# Fitting a nanobody to a four-helix bundle

One lysine stood out on the target, a four-helix bundle protein from Eubacteriales. The starting nanobody surrounded it with acidic side chains and hydrogen-bonded to its backbone.

Target: MEYVQDVNDDMLVLESREDYLDNVKHYMNLKVWQKSHQLAINMYKLTNKFPPDERYGMTNQIRRAVASIPTNIAEGHGRNSFGDFKRFISISIGSANEVEYLLLLSKDLGYINQESYEMLSKDLLIVLKMLQALKRAIEAKCNQNRL

Starting nanobody: QVQLVESGGGLVQAGDSLRLSCAASGRTSSNASMGWFRQALGKEREFVAVIILWMDITYYTDSVKGRFTISRDNAKNTVYLQMNSLKPEDTAVYYCARDDKYDFYGYDDPDEYDYWGQGTQVTVSS

Predicted complex (target, then binder):
């Protein structure tokens, strides 16, 4: 049983819940999860400046898509098979592609300036490359385990 | 904090084998990547091999594929580099490195690694 430290004795009462979260916490050590989580934070902050008329349109759409990236990494990591993991990483890739388009649309509508678009697009491209590399690694592992 | 200590270097003849070891102290997590880099005199540090511990996935630079094998012993918190069929161009200081934020994209970039050993010299004479 893994414990944090004595200063958090009240946290020890919840050991079984924290043990469950520690198993899911392994995805938080994935660099692609960390970068996609930060991208989601940055996107939420940026979209606060979108027109109020877009609250249930563009703002909602892009926030759902960007949050889906780290969400599906976490979901796939918690699965018992690499095949399931790969499937969820593929969903994350699809969500990253949706964010890429919605960023472009937001720029062309004048909701974000060119500088912000370039910064977020650069970060998103890194996330996409990392997702694709992770997917290839999972595929290699799937083939290894079939033997 | 993590400390890395390499061992196993030395002077050998071309065609010989050596096994490098990298013992990690401190964290014992299997959720890291650990790798080997090397630096020949007057050159930049270059990627050799990495193991991503939780999946046992390995990558190698092209010049060592088929000759070098990276492996691990979780009980001893140690990673090994078995170097076979050594060539004079393998002469370098070999560094062990560890990245606690593992991924499958930037594994060959030394800037991605937070912890480094002191290095161990490997010299291959012709």
């Amino acid at each position: 049983m893994e414990y944090v430290q004595d200063v958090n004795d009240d946290m020890l009462v919840l050991e079984s819940r924290e043990d469950y979260l520690d198993n899911v916490k392994h995805y938080m050590n994935l660099k692609v999860w960390q970068k996609s989580h930060q991208l989601a934070i940055n996107m939420y902050k940026l979209t606060n400046k979108f027109p109020p008329d877009e609250r249930y349109g563009m703002t909602n759409q892009i926030r759902r898509a960007v949050a889906s990236i780290p969400t599906n990494i976490a979901e796939g990591h918690g699965r018992n098979s690499f095949g399931d993991f790969k499937r969820f990483i593929s969903i994350s890739i699809g969500s990253a592609n949706e964010v890429e388009y919605l960023l472009l649309l937001s720029k062309d509508l004048g909701y974000i300036n060119q500088e912000s678009y370039e910064m977020l697009s650069k970060d998103l491209l890194i996330v996409l490359k990392m997702l694709q590399a992770l997917k290839r690694a999972i595929e290699a592992k799937c083939n290894q385990n079939r033997l | 904090q993590v400390q890395l200590v390499e061992s196993g270097g030395g002077l050998v003849q071309a065609g010989d084998s050596l096994r490098l070891s990298c013992a990690a102290s401190g964290r014992t997590s299997s959720n890291a990547s650990m790798g080997w880099f090397r630096q020949a005199l007057g050159k930049e540090r270059e990627f050799v091999a990495v193991i991503i511990l939780w999946m046992d996935i390995t990558y190698y630079t092209d010049s060592v594929k088929g000759r070098f094998t990276i492996s691990r012993d979780n009980a001893k918190n140690t990673v090994y580099l078995q170097m076979n069929s050594l060539k004079p161009e393998d002469t370098a200081v070999y560094y062990c490195a560890r990245d606690d934020k593992y991924d499958f994209y930037g594994y060959d970039d030394p800037d991605e690694y937070d912890y480094w050993g002191q290095g161990t010299q490997v010299t291959v004479s012709s």

All structures and effects were computed, and none was measured by experiment. Numbering runs sequentially along each chain, without an antibody scheme. Every swap was in one of the nanobody's binding loops, CDR1 to CDR3, and was judged against the current lead, the best design up to that point.

## Trial 1: tryptophan 54 to phenylalanine, aspartate 100 to leucine

Trp54 in CDR2 rested against target His77 and Phe85, while Asp100 in CDR3 grazed target Asn29. Predicted effect on the target: probable improvement. Both swaps were kept.

Both new residues retained those partners, and binder Met55 reached target Ala137. A smaller ring may have fitted better, but neither swap was tested alone.

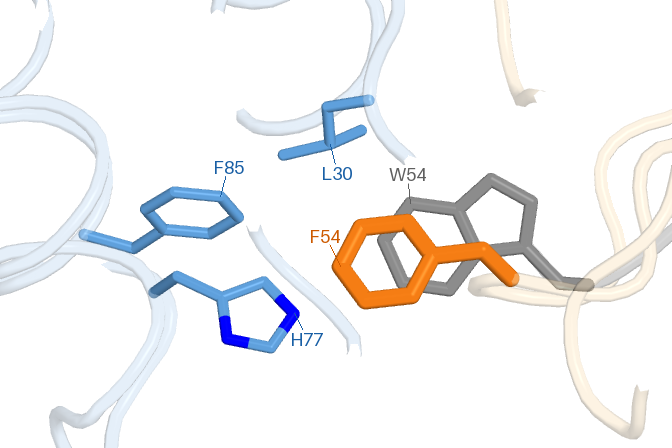
Tryptophan 54 (gray, old) to phenylalanine (orange, new), beside target Leu30, His77 and Phe85 (blue). These views use one predicted model apiece and draw its polar contacts as dashes; the description keeps to bonds found in a majority of the models.

## Trial 2: aspartate 103 to glycine, glutamate 112 to tryptophan

In CDR3, Asp103 lay against the target's prominent lysine, Lys31, and Glu112 formed a salt bridge with it. The predicted call: worse, so the current lead stood.

Trp112 contacted target Lys31 and Met130, but Gly103 hardly reached the lysine. The added packing apparently could not replace the acidic side chains.

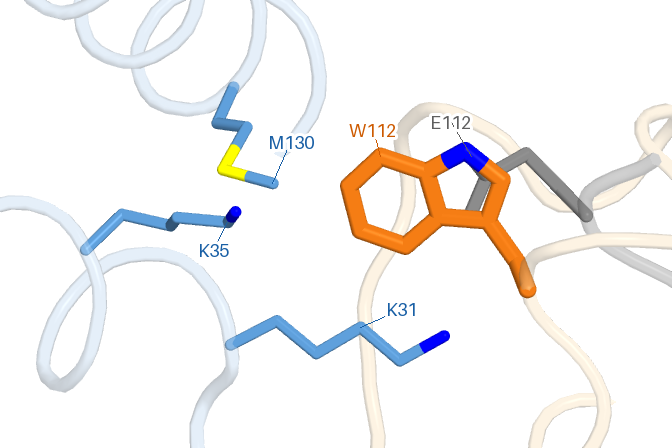
Glutamate 112 to tryptophan, beside target Lys31, Lys35 and Met130.

## Trial 3: leucine 53 to glutamine, methionine 55 to leucine, glutamate 112 to aspartate

In CDR2, Leu53 lacked a steady partner, while Met55 touched target Phe82, Ala137, Ile138 and Lys141. Glu112 paired with target Lys31. The swaps were predicted to boost affinity and were carried forward.

Gln53 brushed target Lys25, Leu55 kept the hydrophobic patch, Asp112 kept the salt bridge, and binder Asp103 regained its own to Lys31. Better charge pairing may have contributed.

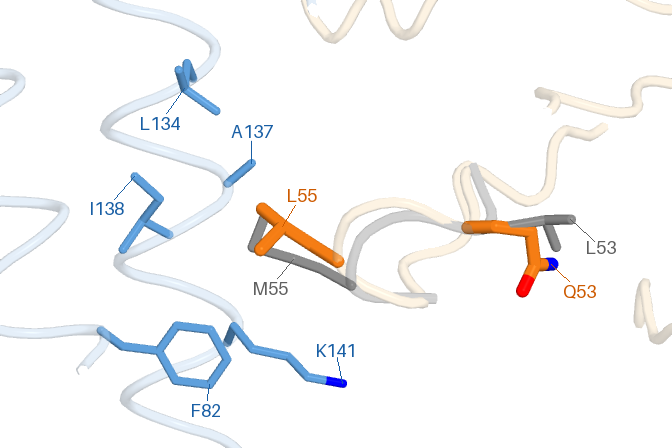
Methionine 55 to leucine and leucine 53 to glutamine, with target Phe82, Ala137 and Ile138.

## Trial 4: phenylalanine 54 to serine

Phe54 nestled among target Leu30, His77 and Phe85. Serine's modelled effect: probable large impairment, and it was discarded.

No reliable binding arrangement emerged, presumably because a small polar side chain could not cover this largely hydrophobic surface.

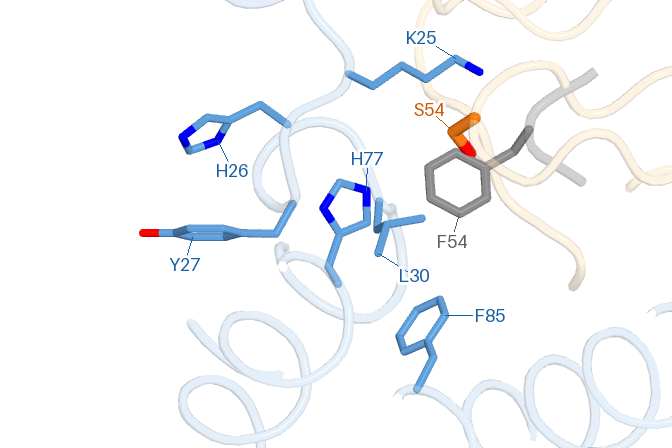
Phenylalanine 54 to serine, with target Leu30, His77 and Phe85.

## Trial 5: leucine 55 to aspartate, aspartate 112 to tyrosine

Leu55 covered target Phe82, Ala137 and Ile138, and Asp112 paired with target Lys31. The computed call: far worse.

The nanobody shifted, losing CDR1 bonds to target Asp22 and Val24. Asp55 paired with target Lys25, and Tyr112 found no steady partner. Charge probably suited the hydrophobic patch poorly, though the lost Lys31 bridge could also have mattered.

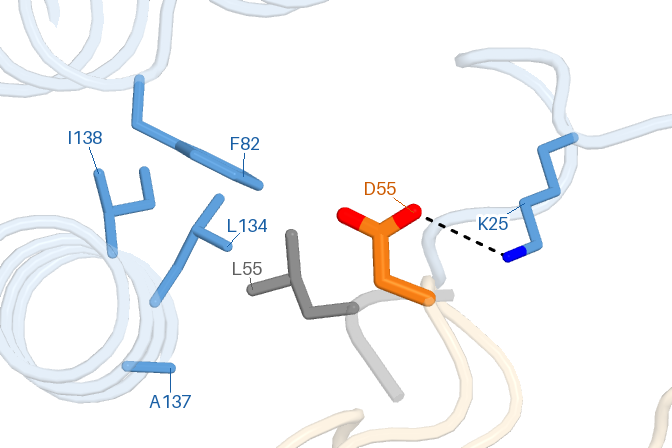
Leucine 55 to aspartate, with target Lys25, Phe82 and Ile138.

## Trial 6: serine 29 to proline, aspartate 103 to lysine

Ser29 in CDR1 hydrogen-bonded to the backbone of target Asp22, and Asp103 bridged to target Lys31. The pair was predicted to compromise affinity severely.

The nanobody's placement became uncertain. Proline lacks serine's hydroxyl, and lysine would be expected to repel Lys31.

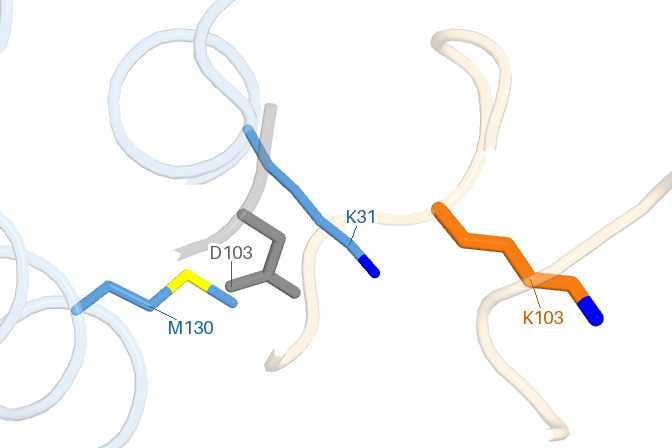
Aspartate 103 to lysine, laid onto the earlier pose beside target Lys31 and Met130.

## Trial 7: isoleucine 57 to leucine, tyrosine 102 to leucine, tyrosine 105 to phenylalanine

Ile57 in CDR2 touched target Ala137. In CDR3, Tyr102 lay on target Asn29 and Leu30, with backbone bonds to Asn29 and Lys31, while Tyr105 covered target Lys129 and Met130. Predicted effect on the target: probable impairment.

Leu57 and Phe105 kept their contacts, but Leu102 merely grazed Lys31, making the lost backbone pairing and packing the likeliest cause.

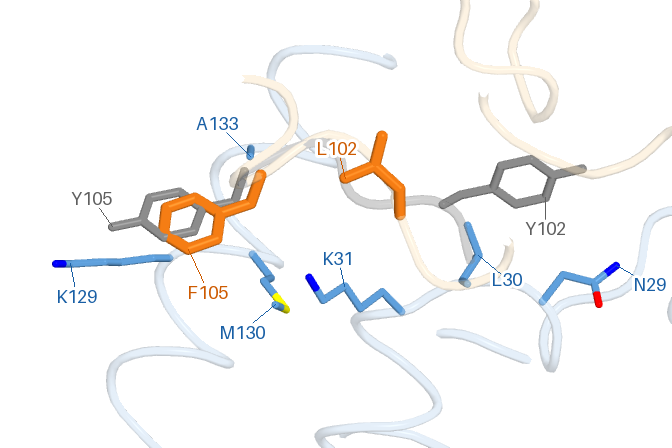
Tyrosine 105 to phenylalanine and tyrosine 102 to leucine, with target Asn29, Lys31, Lys129 and Met130.

## Trial 8: phenylalanine 54 to aspartate

The ring of Phe54 met target Leu30, His77 and Phe85. The predicted call for aspartate: far worse.

As with serine, no dependable pose appeared. Burying a charge probably added to the cost of losing the ring.

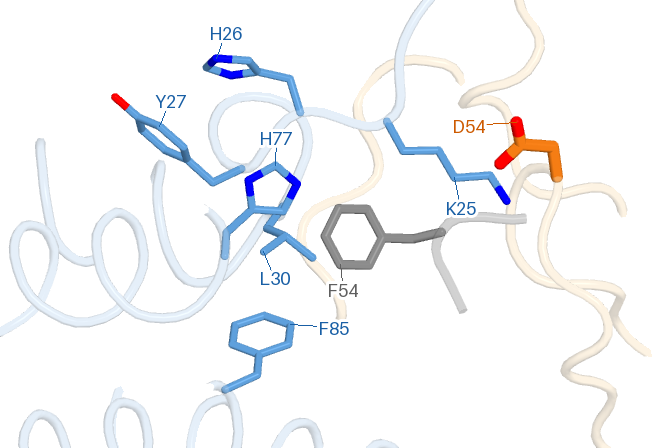
Phenylalanine 54 to aspartate, laid onto the earlier pose beside target Leu30, His77 and Phe85.

## Trial 9: serine 29 to phenylalanine, asparagine 31 to alanine, glutamine 53 to leucine

Binder Ser29 and Asn31, both in CDR1, together bonded to the target backbone at Leu21, Asp22 and Val24. Gln53 skimmed target Lys25. These swaps lowered the modelled affinity.

The pose moved, none of the new residues held a contact, and binder Arg27 lost its bridge to target Asp22. Removing hydrogen-bonding groups plausibly loosened CDR1.

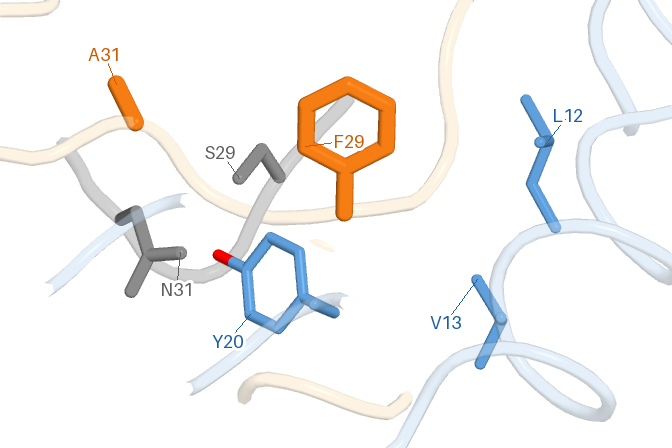
Asparagine 31 to alanine and serine 29 to phenylalanine, with the old binder laid onto the new pose near target Leu12, Val13 and Tyr20.

## Trial 10: serine 29 to isoleucine, asparagine 31 to aspartate

Both original side chains bonded to the backbone around target Asp22. Computed effect on the target: probable large impairment.

Neither replacement made steady contact, and binder Phe54 lost target Leu30. A likely reason was that neither new side chain could donate a hydrogen bond to a backbone carbonyl.

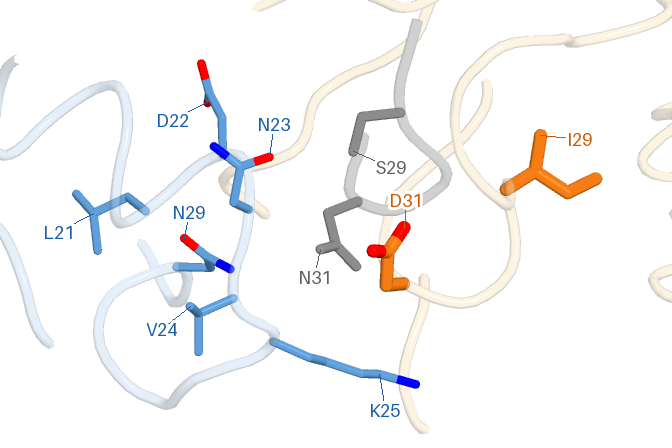
Asparagine 31 to aspartate and serine 29 to isoleucine, with target Leu21, Asp22 and Val24.

## Trial 11: leucine 55 to proline, tyrosine 105 to lysine

Leu55 sat on the target's Phe82 patch, its backbone bonded to target Lys141. Tyr105 lay across target Lys129 and Met130. The modelled call: far worse.

The complex could not be placed reliably. Proline may have distorted CDR2, or lysine may have been repelled by Lys129.

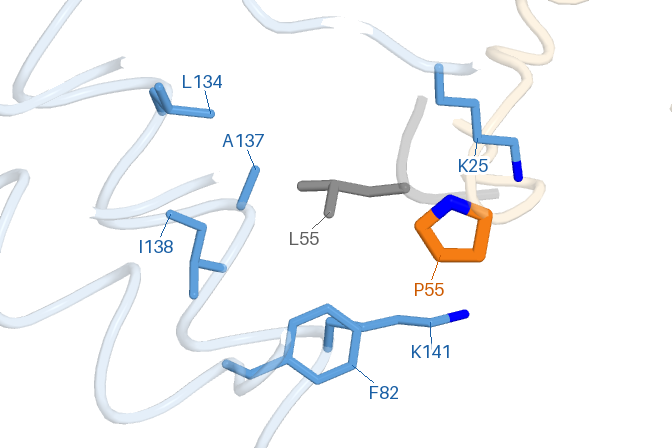
Leucine 55 to proline, laid onto the earlier pose beside target Phe82, Ile138 and Lys141.

## Trial 12: asparagine 31 to leucine, leucine 55 to phenylalanine, tyrosine 105 to phenylalanine

The old residues met the target around Val24, Phe82 and Met130, respectively. The combination sharply reduced predicted affinity.

With no trustworthy pose, contacts could not explain the result. Lost hydrogen bonds from Asn31 and crowding by Phe55 were both possible.

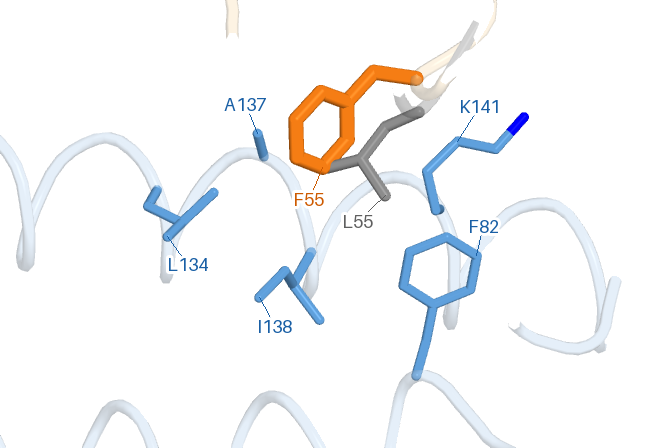
Leucine 55 to phenylalanine, with target Phe82, Ala137 and Ile138.

## Trial 13: isoleucine 57 to glycine

Ile57 touched only target Ala137. Glycine's predicted effect: probable large impairment.

That contact vanished, as did the bonds from binder Leu55 to target Lys141 and from binder Asp112 to target Lys31. New contacts, including a bridge from binder Asp56 to Lys141, did not compensate. Isoleucine may have braced the loop.

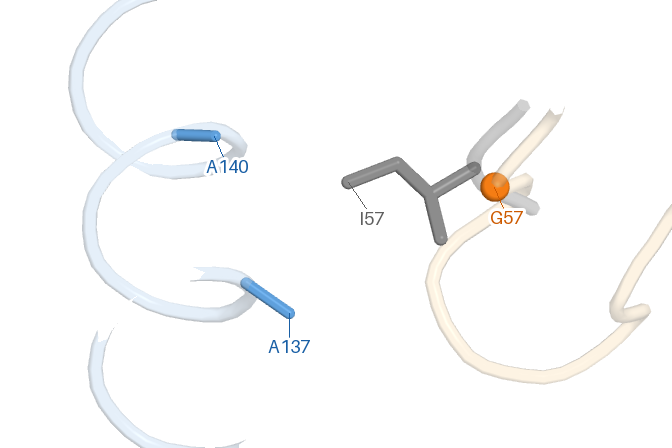
Isoleucine 57 to glycine, with target Ala137 and Ala140.

## Trial 14: tyrosine 105 to arginine

Tyr105 rested on target Lys129 and Met130. The computed call: far worse.

No convincing pose remained. As with lysine earlier, a flexible positive side chain seemed a poor substitute for a ring beside Lys129.

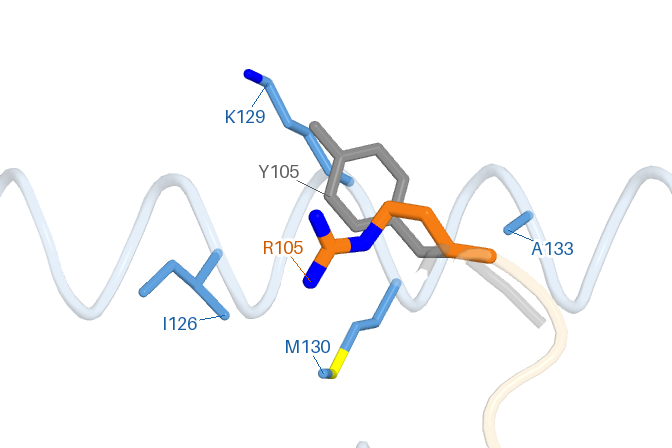
Tyrosine 105 to arginine, laid onto the earlier pose beside target Lys129, Met130 and Ala133.

## Trial 15: lysine 101 to valine

Lys101 in CDR3 leaned on target Gln34. The swap was predicted to boost affinity and joined the current lead.

Val101 contacted both target Gln34 and Lys31. It probably added nonpolar packing while removing a like charge near that lysine.

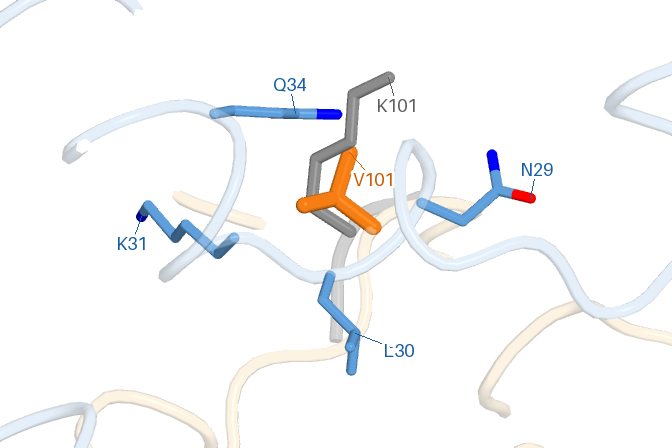
Lysine 101 to valine, with target Lys31 and Gln34.

## Trial 16: asparagine 31 to leucine, phenylalanine 54 to methionine, phenylalanine 104 to valine

Binder Asn31 now only skimmed target Asp22 through Lys25. Phe54 met target Leu30, His77 and Phe85, and Phe104 in CDR3 covered target Ala133, Leu134 and Ala137. Modelled effect on the target: probable large impairment.

Leu31 reached target Lys25 and Asn29, and Val104 kept its partners, but Met54 lost His77 and binder Tyr102 stopped packing against Asn29. Removing two rings may have loosened the fit.

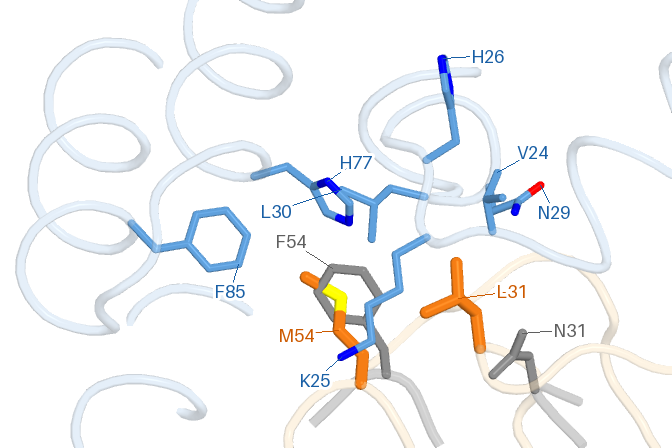
Phenylalanine 54 to methionine and asparagine 31 to leucine, with target Lys25, Asn29, His77 and Phe85.

## Trial 17: serine 29 to aspartate, phenylalanine 54 to valine, phenylalanine 104 to valine

Ser29 bonded to target Asp22, while the two rings covered the target around Phe85 and Leu134. The predicted call: far worse.

The binding geometry was unresolved. The valines may have left gaps, and aspartate may have repelled Asp22.

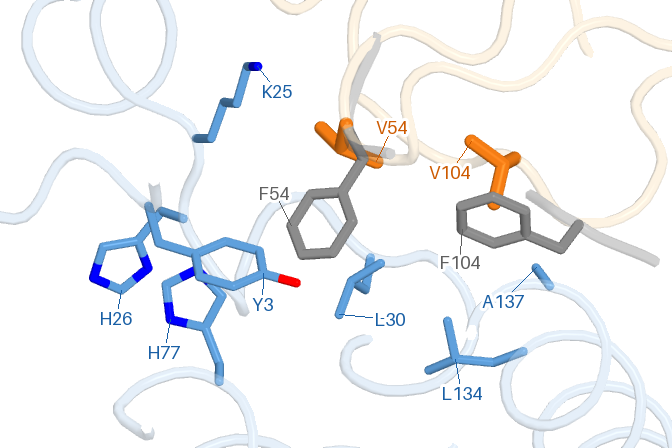
Phenylalanines 54 and 104 to valine, laid onto the earlier pose near target Leu30, His77, Leu134 and Ala137.

## The resulting design

The best design came from trial 15 and was predicted to be far better than the start, with a confidently modelled interface. It carried Gln53, Phe54, Leu55, Leu100, Val101 and Asp112.

Final nanobody: QVQLVESGGGLVQAGDSLRLSCAASGRTSSNASMGWFRQALGKEREFVAVIIQFLDITYYTDSVKGRFTISRDNAKNTVYLQMNSLKPEDTAVYYCARDLVYDFYGYDDPDDYDYWGQGTQVTVSS

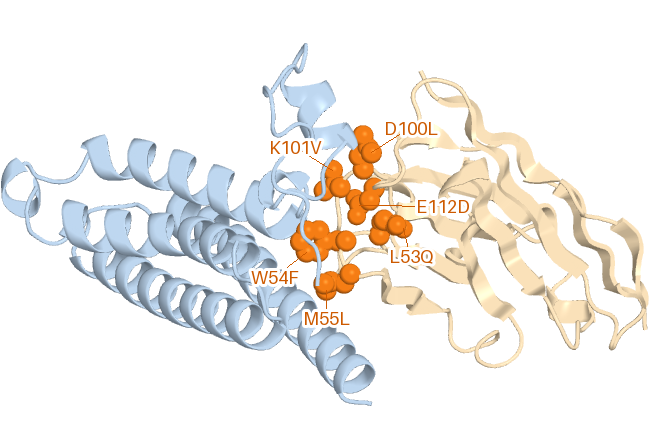
The final complex, with the target pale blue, the binder pale orange and the changed side chains as orange spheres.

The predictions favored a hydrophobic center on the binder: Phe54 against target Leu30, His77 and Phe85, aliphatic Leu55 and Ile57 near target Ala137, and rings at 104 and 105 along the helix bearing target Met130 and Leu134. Around target Lys31, they favored acids at binder positions 103 and 112, valine at 101 and the backbone pairing of Tyr102. In CDR1, they favored hydrogen-bond donors at 29 and 31, with Arg27 facing target Asp19 and Asp22.

The clearest things to avoid, each tested alone, were serine or aspartate at binder position 54, glycine at 57 and arginine at 105. Combined swaps also argued, less directly, against aspartate or proline at 55, shrinking the rings at 102 and 104, and removing the acids around target Lys31.